Engineer: The target is the VapC45 PIN like domain-containing protein from Pseudomonadota, with this sequence: MNFLIDNNLPPAIVRALNELTKCEGHSVVSLRERFPANAADIDWVTHLKKEGGWAVVSQDKFSKGDAERFAFRECGLPIFCLARQWWQMNYWNKAENLVRWWPSITEQALLVKGGAAFRVPWRFSATGKFQQLKI

The starting design is a 66-residue minibinder: RNLAEDLQGLNPAQRAEMTEFHDYMRLVRILIRVYEQMGWRRWARLIRQVYRDAEVELVGRRVRLA

Predicted structure:
């Protein structure tokens, strides 16, 4: 499965995750590497829907305006929303936390049929169950 | 060798490249630890090979950037 990570995470972390997850048959790309810097959210989400096999990891996609929420509801993609506490983590703490959550994120993405949104908590749990968000 | 030693004498672009590679290797070590904690021994073994390959690449980067 292919994972898009939005621009809130450093590209180096995204590239490292891509190298690590290849052995599980997944790919990871950053939004800024895959789409032009000025691409509107509705445009690249629609593109990913057409390609199929995508999931999204983002810090803020459901806090934005109604058009963006509508696009995510209609796209049918699994979406993992990082909880607000992730915003205050420094670079290294975010990277370590994302790596700790990564196996659970990929497992959940493979179990979901159609679109769903999940919150990724700040504190890692090995039994980590995601809260499904209403969209 | 640690990151500070590897950065000596490098220009800003070279320092960014070396730093990114050291960050990558640290993430690989974290994944090894996580997979071991979960009992995923096959994945931990595969990722340990990724780490060994990265060690070889680090030596190559030191030579190229020196």
């Amino acid at each position: 499965m292919n994972f898009l990570i939005d621009n809130n995470l450093p590209p180096a972390i995204v590239r490292a995750l891509n190298e690590l997850t290849k052995c599980e048959g997944h790919s990871v790309v950053s939004l800024r590497e895959r789409f032009p810097a000025n691409a509107a959210d509705i445009d690249w989400v629609t593109h990913l829907k057409k390609e199929g096999g995508w999931a999204v990891v983002s810090q803020d996609k459901f806090s934005k305006g109604d058009a963006e929420r509508f696009a995510f509801r209609e796209c049918g993609l699994p979406i993992f929303c990082l909880a607000r506490q992730w915003w205050q983590m420094n670079y290294w703490n975010k990277a370590e936390n994302l790596v700790r959550w990564w196996p659970s994120i990929t497992e959940q993405a493979l179990l979901v049929k159609g679109g769903a949104a999940f919150r990724v908590p700040w504190r890692f749990s090995a039994t980590g169950k995601f809260q499904q968000l209403k969209i | 060798r640690n990151l500070a030693e590897d950065l000596q004498g490098l220009n800003p672009a070279q320092r960014a490249e070396m730093t990114e590679f050291h960050d990558y290797m640290r993430l690989v070590r974290i994944l090894i630890r996580v997979y071991e904690q979960m009992g995923w021994r096959r994945w931990a073994r595969l990722i340990r090979q990724v780490y060994r390959d990265a060690e070889v690449e680090l030596v190559g980067r030191r030579v190229r950037l020196a």

How does it sit on the target?

Analyst: Every structure and outcome here comes from computation, with nothing measured in an experiment. The binder mainly uses its second helix. Its Y24, L27 and L31 lie against a patch that includes the target's I13, A16 and V99, while its R26 and I30 meet the target's W92. Farther along, the binder's V34, Y35, M38 and W40 cover the target's R100, P103 and F124. From the third helix, I47 reaches the target's L20.

Engineer: What happens with R to M at position 26 of the binder?

Analyst: That design is less likely to bind, by the model. R26, on the second helix, rests against the target's W92, and with methionine the binder cannot be placed reliably. Arginine's flat, charged end may suit the tryptophan ring better than a neutral chain does.

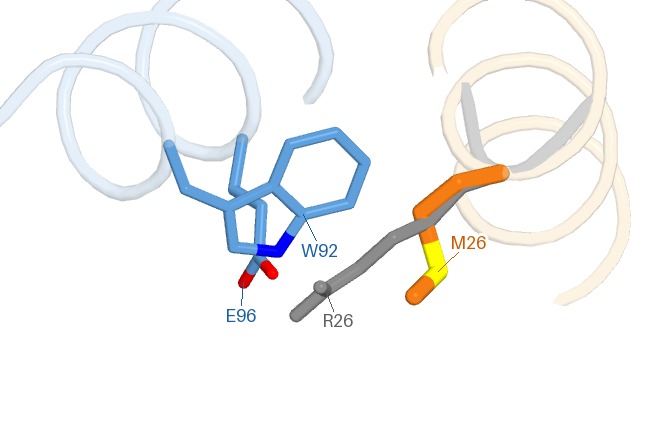
R to M at position 26 near the target's W92 and E96, with the old side chain gray, the new one orange and target residues blue. The close-ups each come from a single predicted structure, whose polar contacts are dashed; only those that persist from model to model count as bonds in the text.

Engineer: And R to Y at position 26?

Analyst: It is also computed to be unfavorable against the start. No dependable pose emerges to show whether tyrosine reaches the target's W92. Both replacements remove a positive charge, which suggests that the charge matters here.

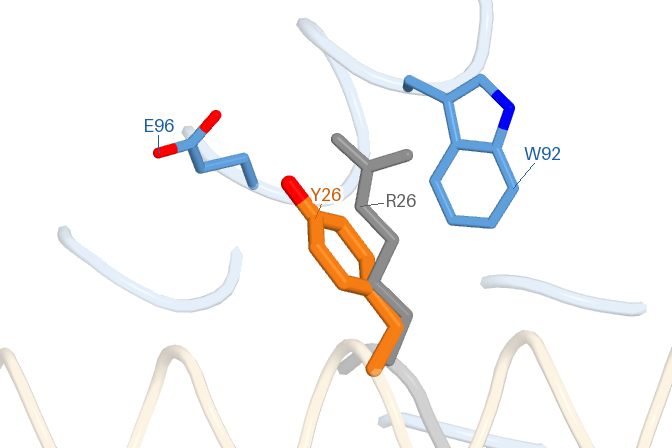
R to Y at position 26, with the target's W92 and E96.

Engineer: What about W to V at position 43, on the third helix?

Analyst: By the model, binding is less likely. W43 has no consistent target contact in the starting design, and the valine version has an uncertain placement, so the contacts do not explain the loss.

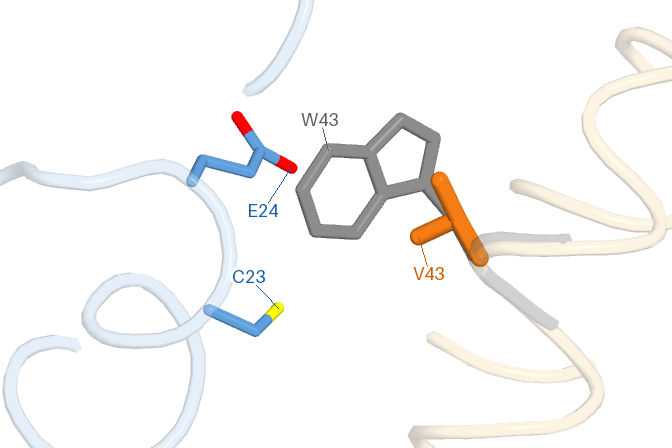
W to V at position 43, beside the target's C23 and E24.

Engineer: How does R to A at position 33 fare?

Analyst: The mutation is computed to be unfavorable, so the start remains the best design so far. R33, on the second helix, holds no target residue steadily, and with alanine the model cannot settle on a pose. The cause is unclear.

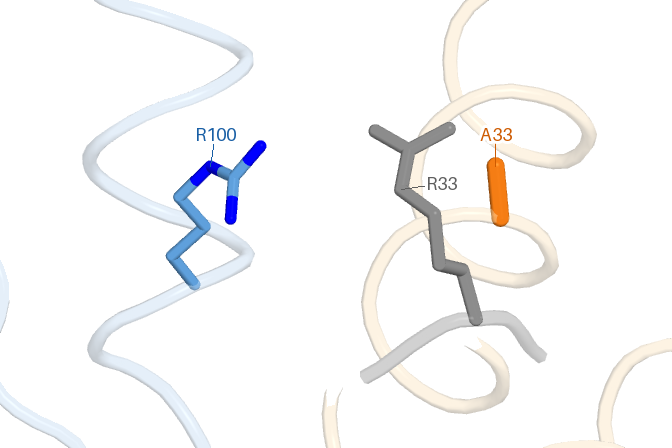
R to A at position 33, near the target's R100.

Engineer: What does L to T at position 27 do?

Analyst: It makes the design more likely to bind, by the model, and is carried forward. Leucine lies against the target's I13 and A16; threonine keeps both and adds A12. Alanines leave the target's helix with little protruding, so a shorter side chain may let the binder's second helix sit more comfortably against it.

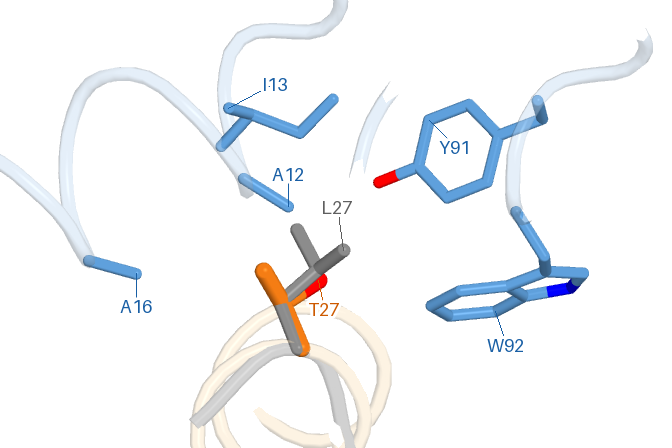
L to T at position 27, among the target's A12, I13, A16, Y91 and W92.

Engineer: With T27 in place, what about E to F at position 57?

Analyst: That is computed to be strongly unfavorable. E57, on the third helix, forms a salt bridge with the target's R15, and the phenylalanine design has no trustworthy pose. Losing the charge pair could contribute, as could putting a large nonpolar ring in a polar setting. This design cannot separate the two.

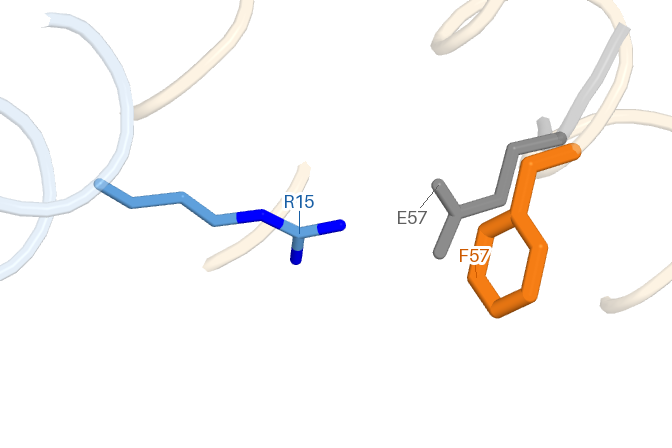
E to F at position 57, with the target's R15.

Engineer: And L to I at position 46?

Analyst: This mutation is computed to be favorable, and it joins T27 in the best design so far. Both side chains touch the target's C23 from the third helix. They differ in branching, with the same size and a similar nonpolar character, and the unchanged contact leaves the gain unexplained.

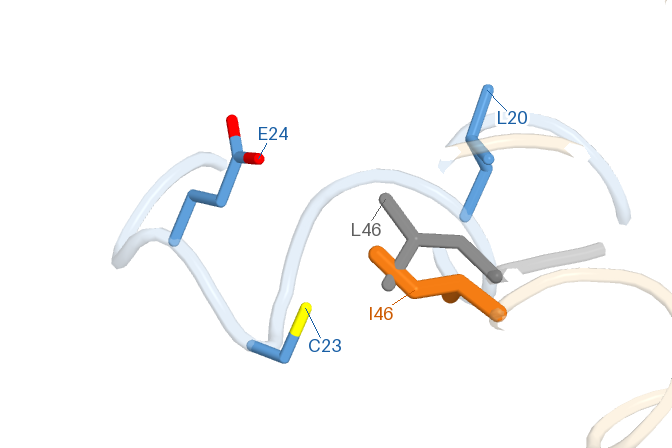
L to I at position 46, near the target's L20, C23 and E24.

Engineer: What comes of L to A at position 31?

Analyst: Binding becomes more likely, by the model, so A31 is kept. Leucine touches the target's A16 and V99, and alanine retains only V99. Elsewhere, the binder's Y24 picks up the target's E19 and its I46 picks up L20. Its T27 loses A12, and its R33 no longer sits near the target's similarly charged R100. Removing bulk seems to let both helices settle differently.

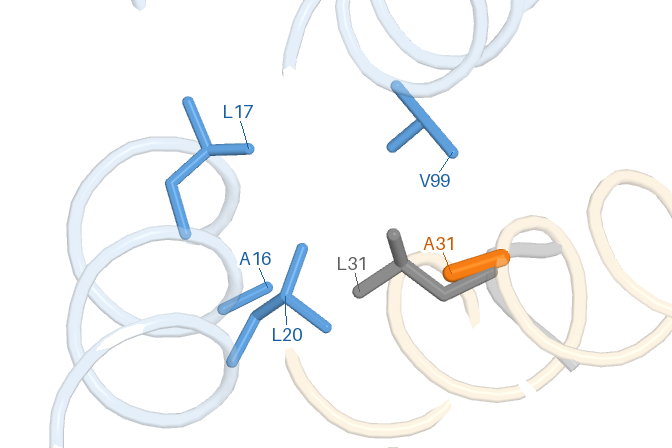
L to A at position 31, with the target's A16, L17, L20 and V99.

Engineer: On that design, how about I to V at position 46?

Analyst: It is computed to be about neutral, and I46 stays. Valine, one carbon smaller, keeps the target's C23 but no longer reaches L20. That particular contact appears to be dispensable.

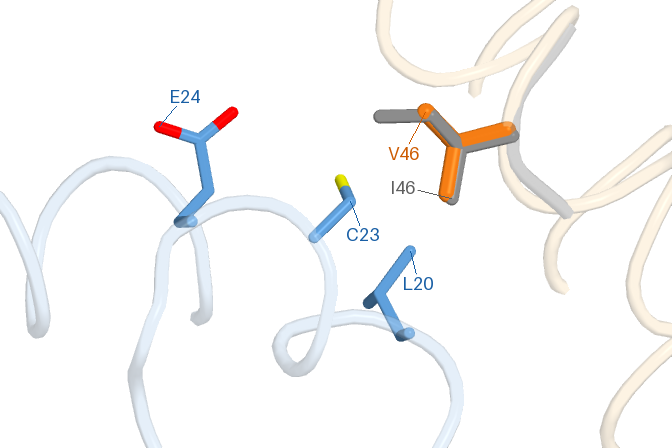
I to V at position 46, beside the target's L20, C23 and E24.

Engineer: What about its neighbor, I to A at position 47?

Analyst: By the model, this design is more likely to bind, and it becomes the best design so far. Isoleucine presses on the target's L20, which alanine only grazes. The binder's W43 also loses L20, but its A31 gains that residue, while its V28 and E20 gain the target's A16 and A12, respectively. A smaller side chain on the third helix plausibly allows the second to lie closer.

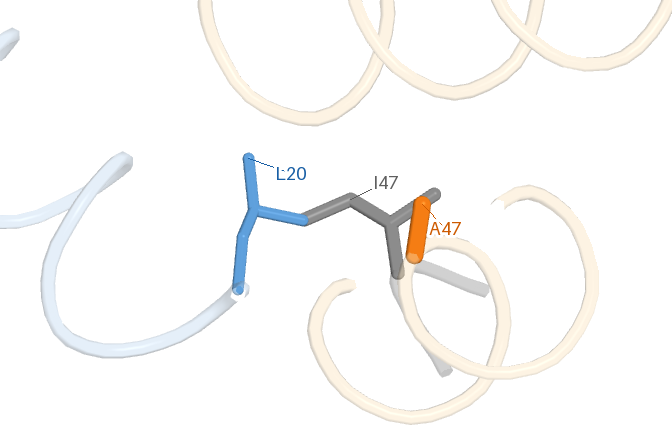
I to A at position 47, with the target's L20.

Engineer: What is the effect of T to R at position 19?

Analyst: The design is about as likely to bind as before, by the model, so T19 remains. Neither side chain makes a lasting target contact from this part of the second helix, which probably explains why the added charge matters little.

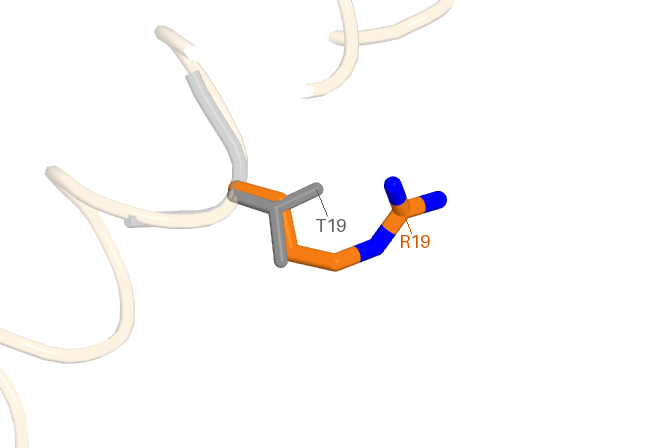
T to R at position 19, with no target residue close enough to draw.

Engineer: And V to R at position 50?

Analyst: The computed effect is roughly neutral, and valine is retained. From the third helix, V50 touches the target's E19 and L20, whereas arginine touches only E19. Despite the opposite charges, no salt bridge is predicted.

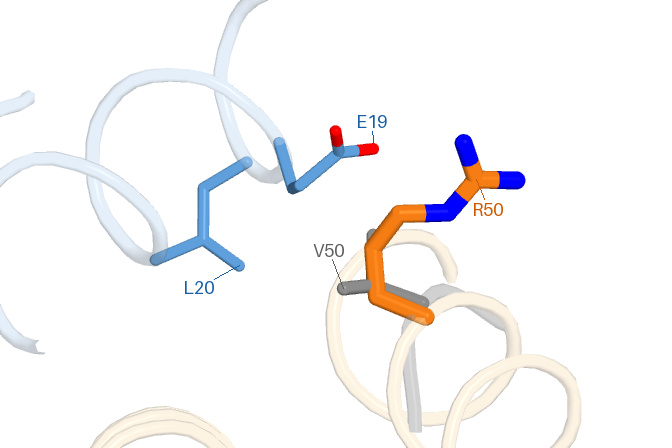
V to R at position 50, near the target's E19 and L20.

Engineer: How does E to K at position 57 compare?

Analyst: By the model, the likelihood of binding hardly changes, and E57 stays. Lysine gives up the salt bridge with the target's R15 and just brushes E19. The binder's E20 pairs with R15 instead, perhaps compensating, while its F21 loses contact with R15. The bridge from position 57 therefore looks replaceable in this design.

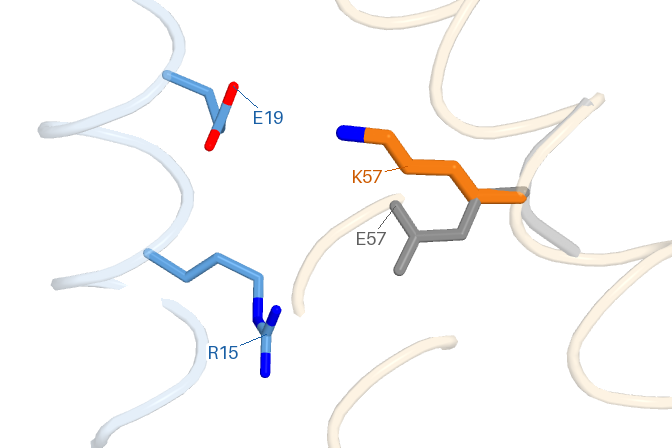
E to K at position 57, with the target's R15 and E19.

Engineer: What happens with V to F at position 50?

Analyst: It is computed to be unfavorable and is dropped. Phenylalanine keeps the target's E19 but loses L20, and the binder's V28 comes off the target's A16. Arginine also loses L20 without a penalty, so the likelier problem is a rigid ring holding the surfaces apart where a flexible chain could bend away.

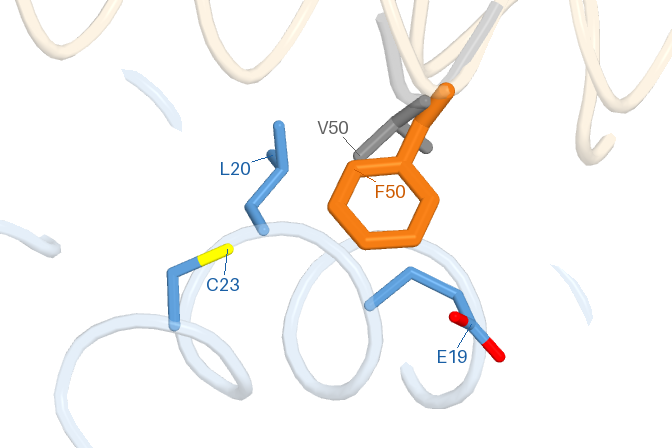
V to F at position 50, beside the target's E19, L20 and C23.

Engineer: What about Y to H at position 24?

Analyst: Binding is about equally likely, by the model, so Y24 is kept. Both rings cover the target's A12, R15, A16 and E19. Histidine adds a hydrogen bond to the backbone of A16, but that may only repay the cost of taking polar groups out of water.

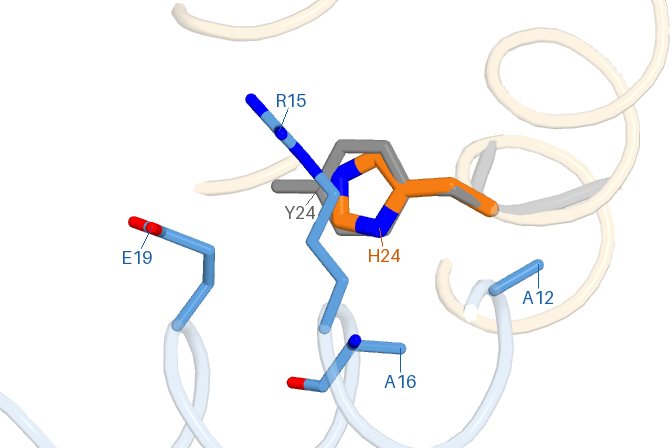
Y to H at position 24, among the target's A12, R15, A16 and E19.

Engineer: And R to Y at position 42?

Analyst: That is computed to be neither favorable nor unfavorable, and R42 stays. Arginine forms a salt bridge from the third helix to the target's E24. Tyrosine instead leans on E24 and hydrogen bonds to it, and the binder's W43 also gains contact with E24. The exchange appears to be even.

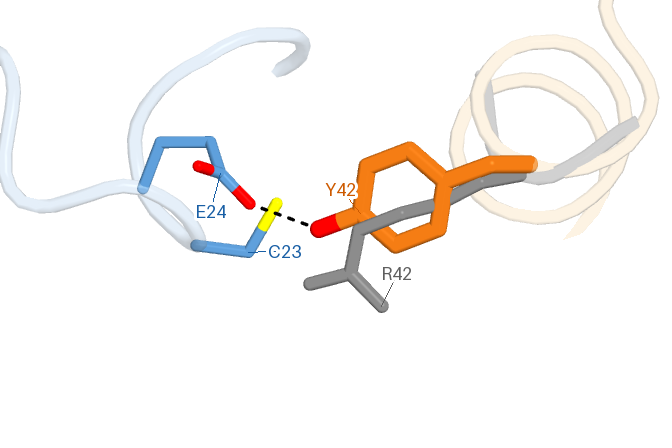
R to Y at position 42, with the target's C23 and E24.

Engineer: How does I to P at position 46 turn out?

Analyst: It leaves binding about as likely, by the model, and is not adopted. Proline keeps the target's C23 and loses L20. The binder's R42 and W43 gain packing against the target's E24, and W43 also reaches W102, while the binder's V34 and V50 lose V99 and L20, respectively. Proline usually strains a helix, so the new contacts may be offsetting a cost.

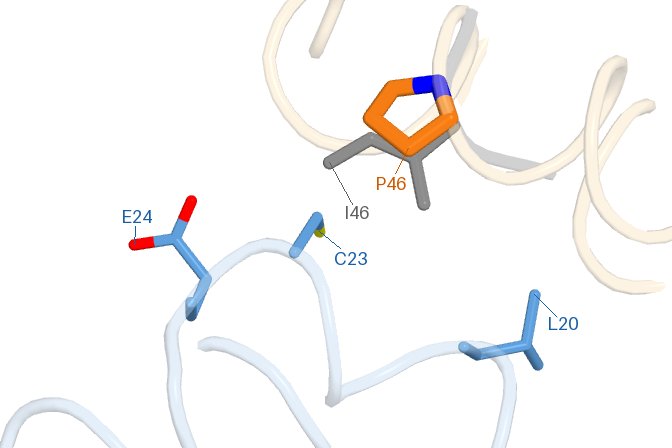
I to P at position 46, near the target's L20, C23 and E24.

Engineer: Which design is best overall?

Analyst: The one combining L to T at position 27, L to A at position 31, L to I at position 46 and I to A at position 47. By the model, it is far more likely to bind than the start, and its interface is predicted with confidence. Its sequence is: RNLAEDLQGLNPAQRAEMTEFHDYMRTVRIAIRVYEQMGWRRWARIARQVYRDAEVELVGRRVRLA

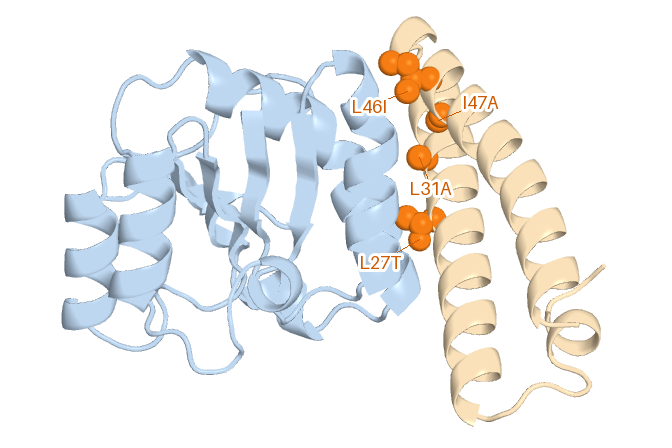
The whole final complex, with the target pale blue, the binder pale orange and the side chains that differ from the start as orange spheres.

Engineer: So what does this target want from a binder?

Analyst: The predictions favor small side chains facing the target's A16, L20 and V99: threonine at binder position 27 and alanine at 31 and 47. Around them, they favor isoleucine over leucine at 46, with valine or proline doing about as well as isoleucine, and accept tyrosine or histidine at 24. They prefer arginine at 26 and 33 and tryptophan at 43 to the replacements tried. In the final design, R26 meets the target's W92, R33 pairs with its E96, and W43 lies against its T21 and P103.

The binder's I30, V34, Y35, M38 and W40 supply largely nonpolar packing from the target's W92 across to F124, though no mutation tests them. The salt bridges from binder positions 42 and 57 appear open to some polar substitutions. The predictions disfavor phenylalanine at 50 or 57, and the larger starting side chains at 27, 31 and 47, where less bulk seems to let the helices fit together.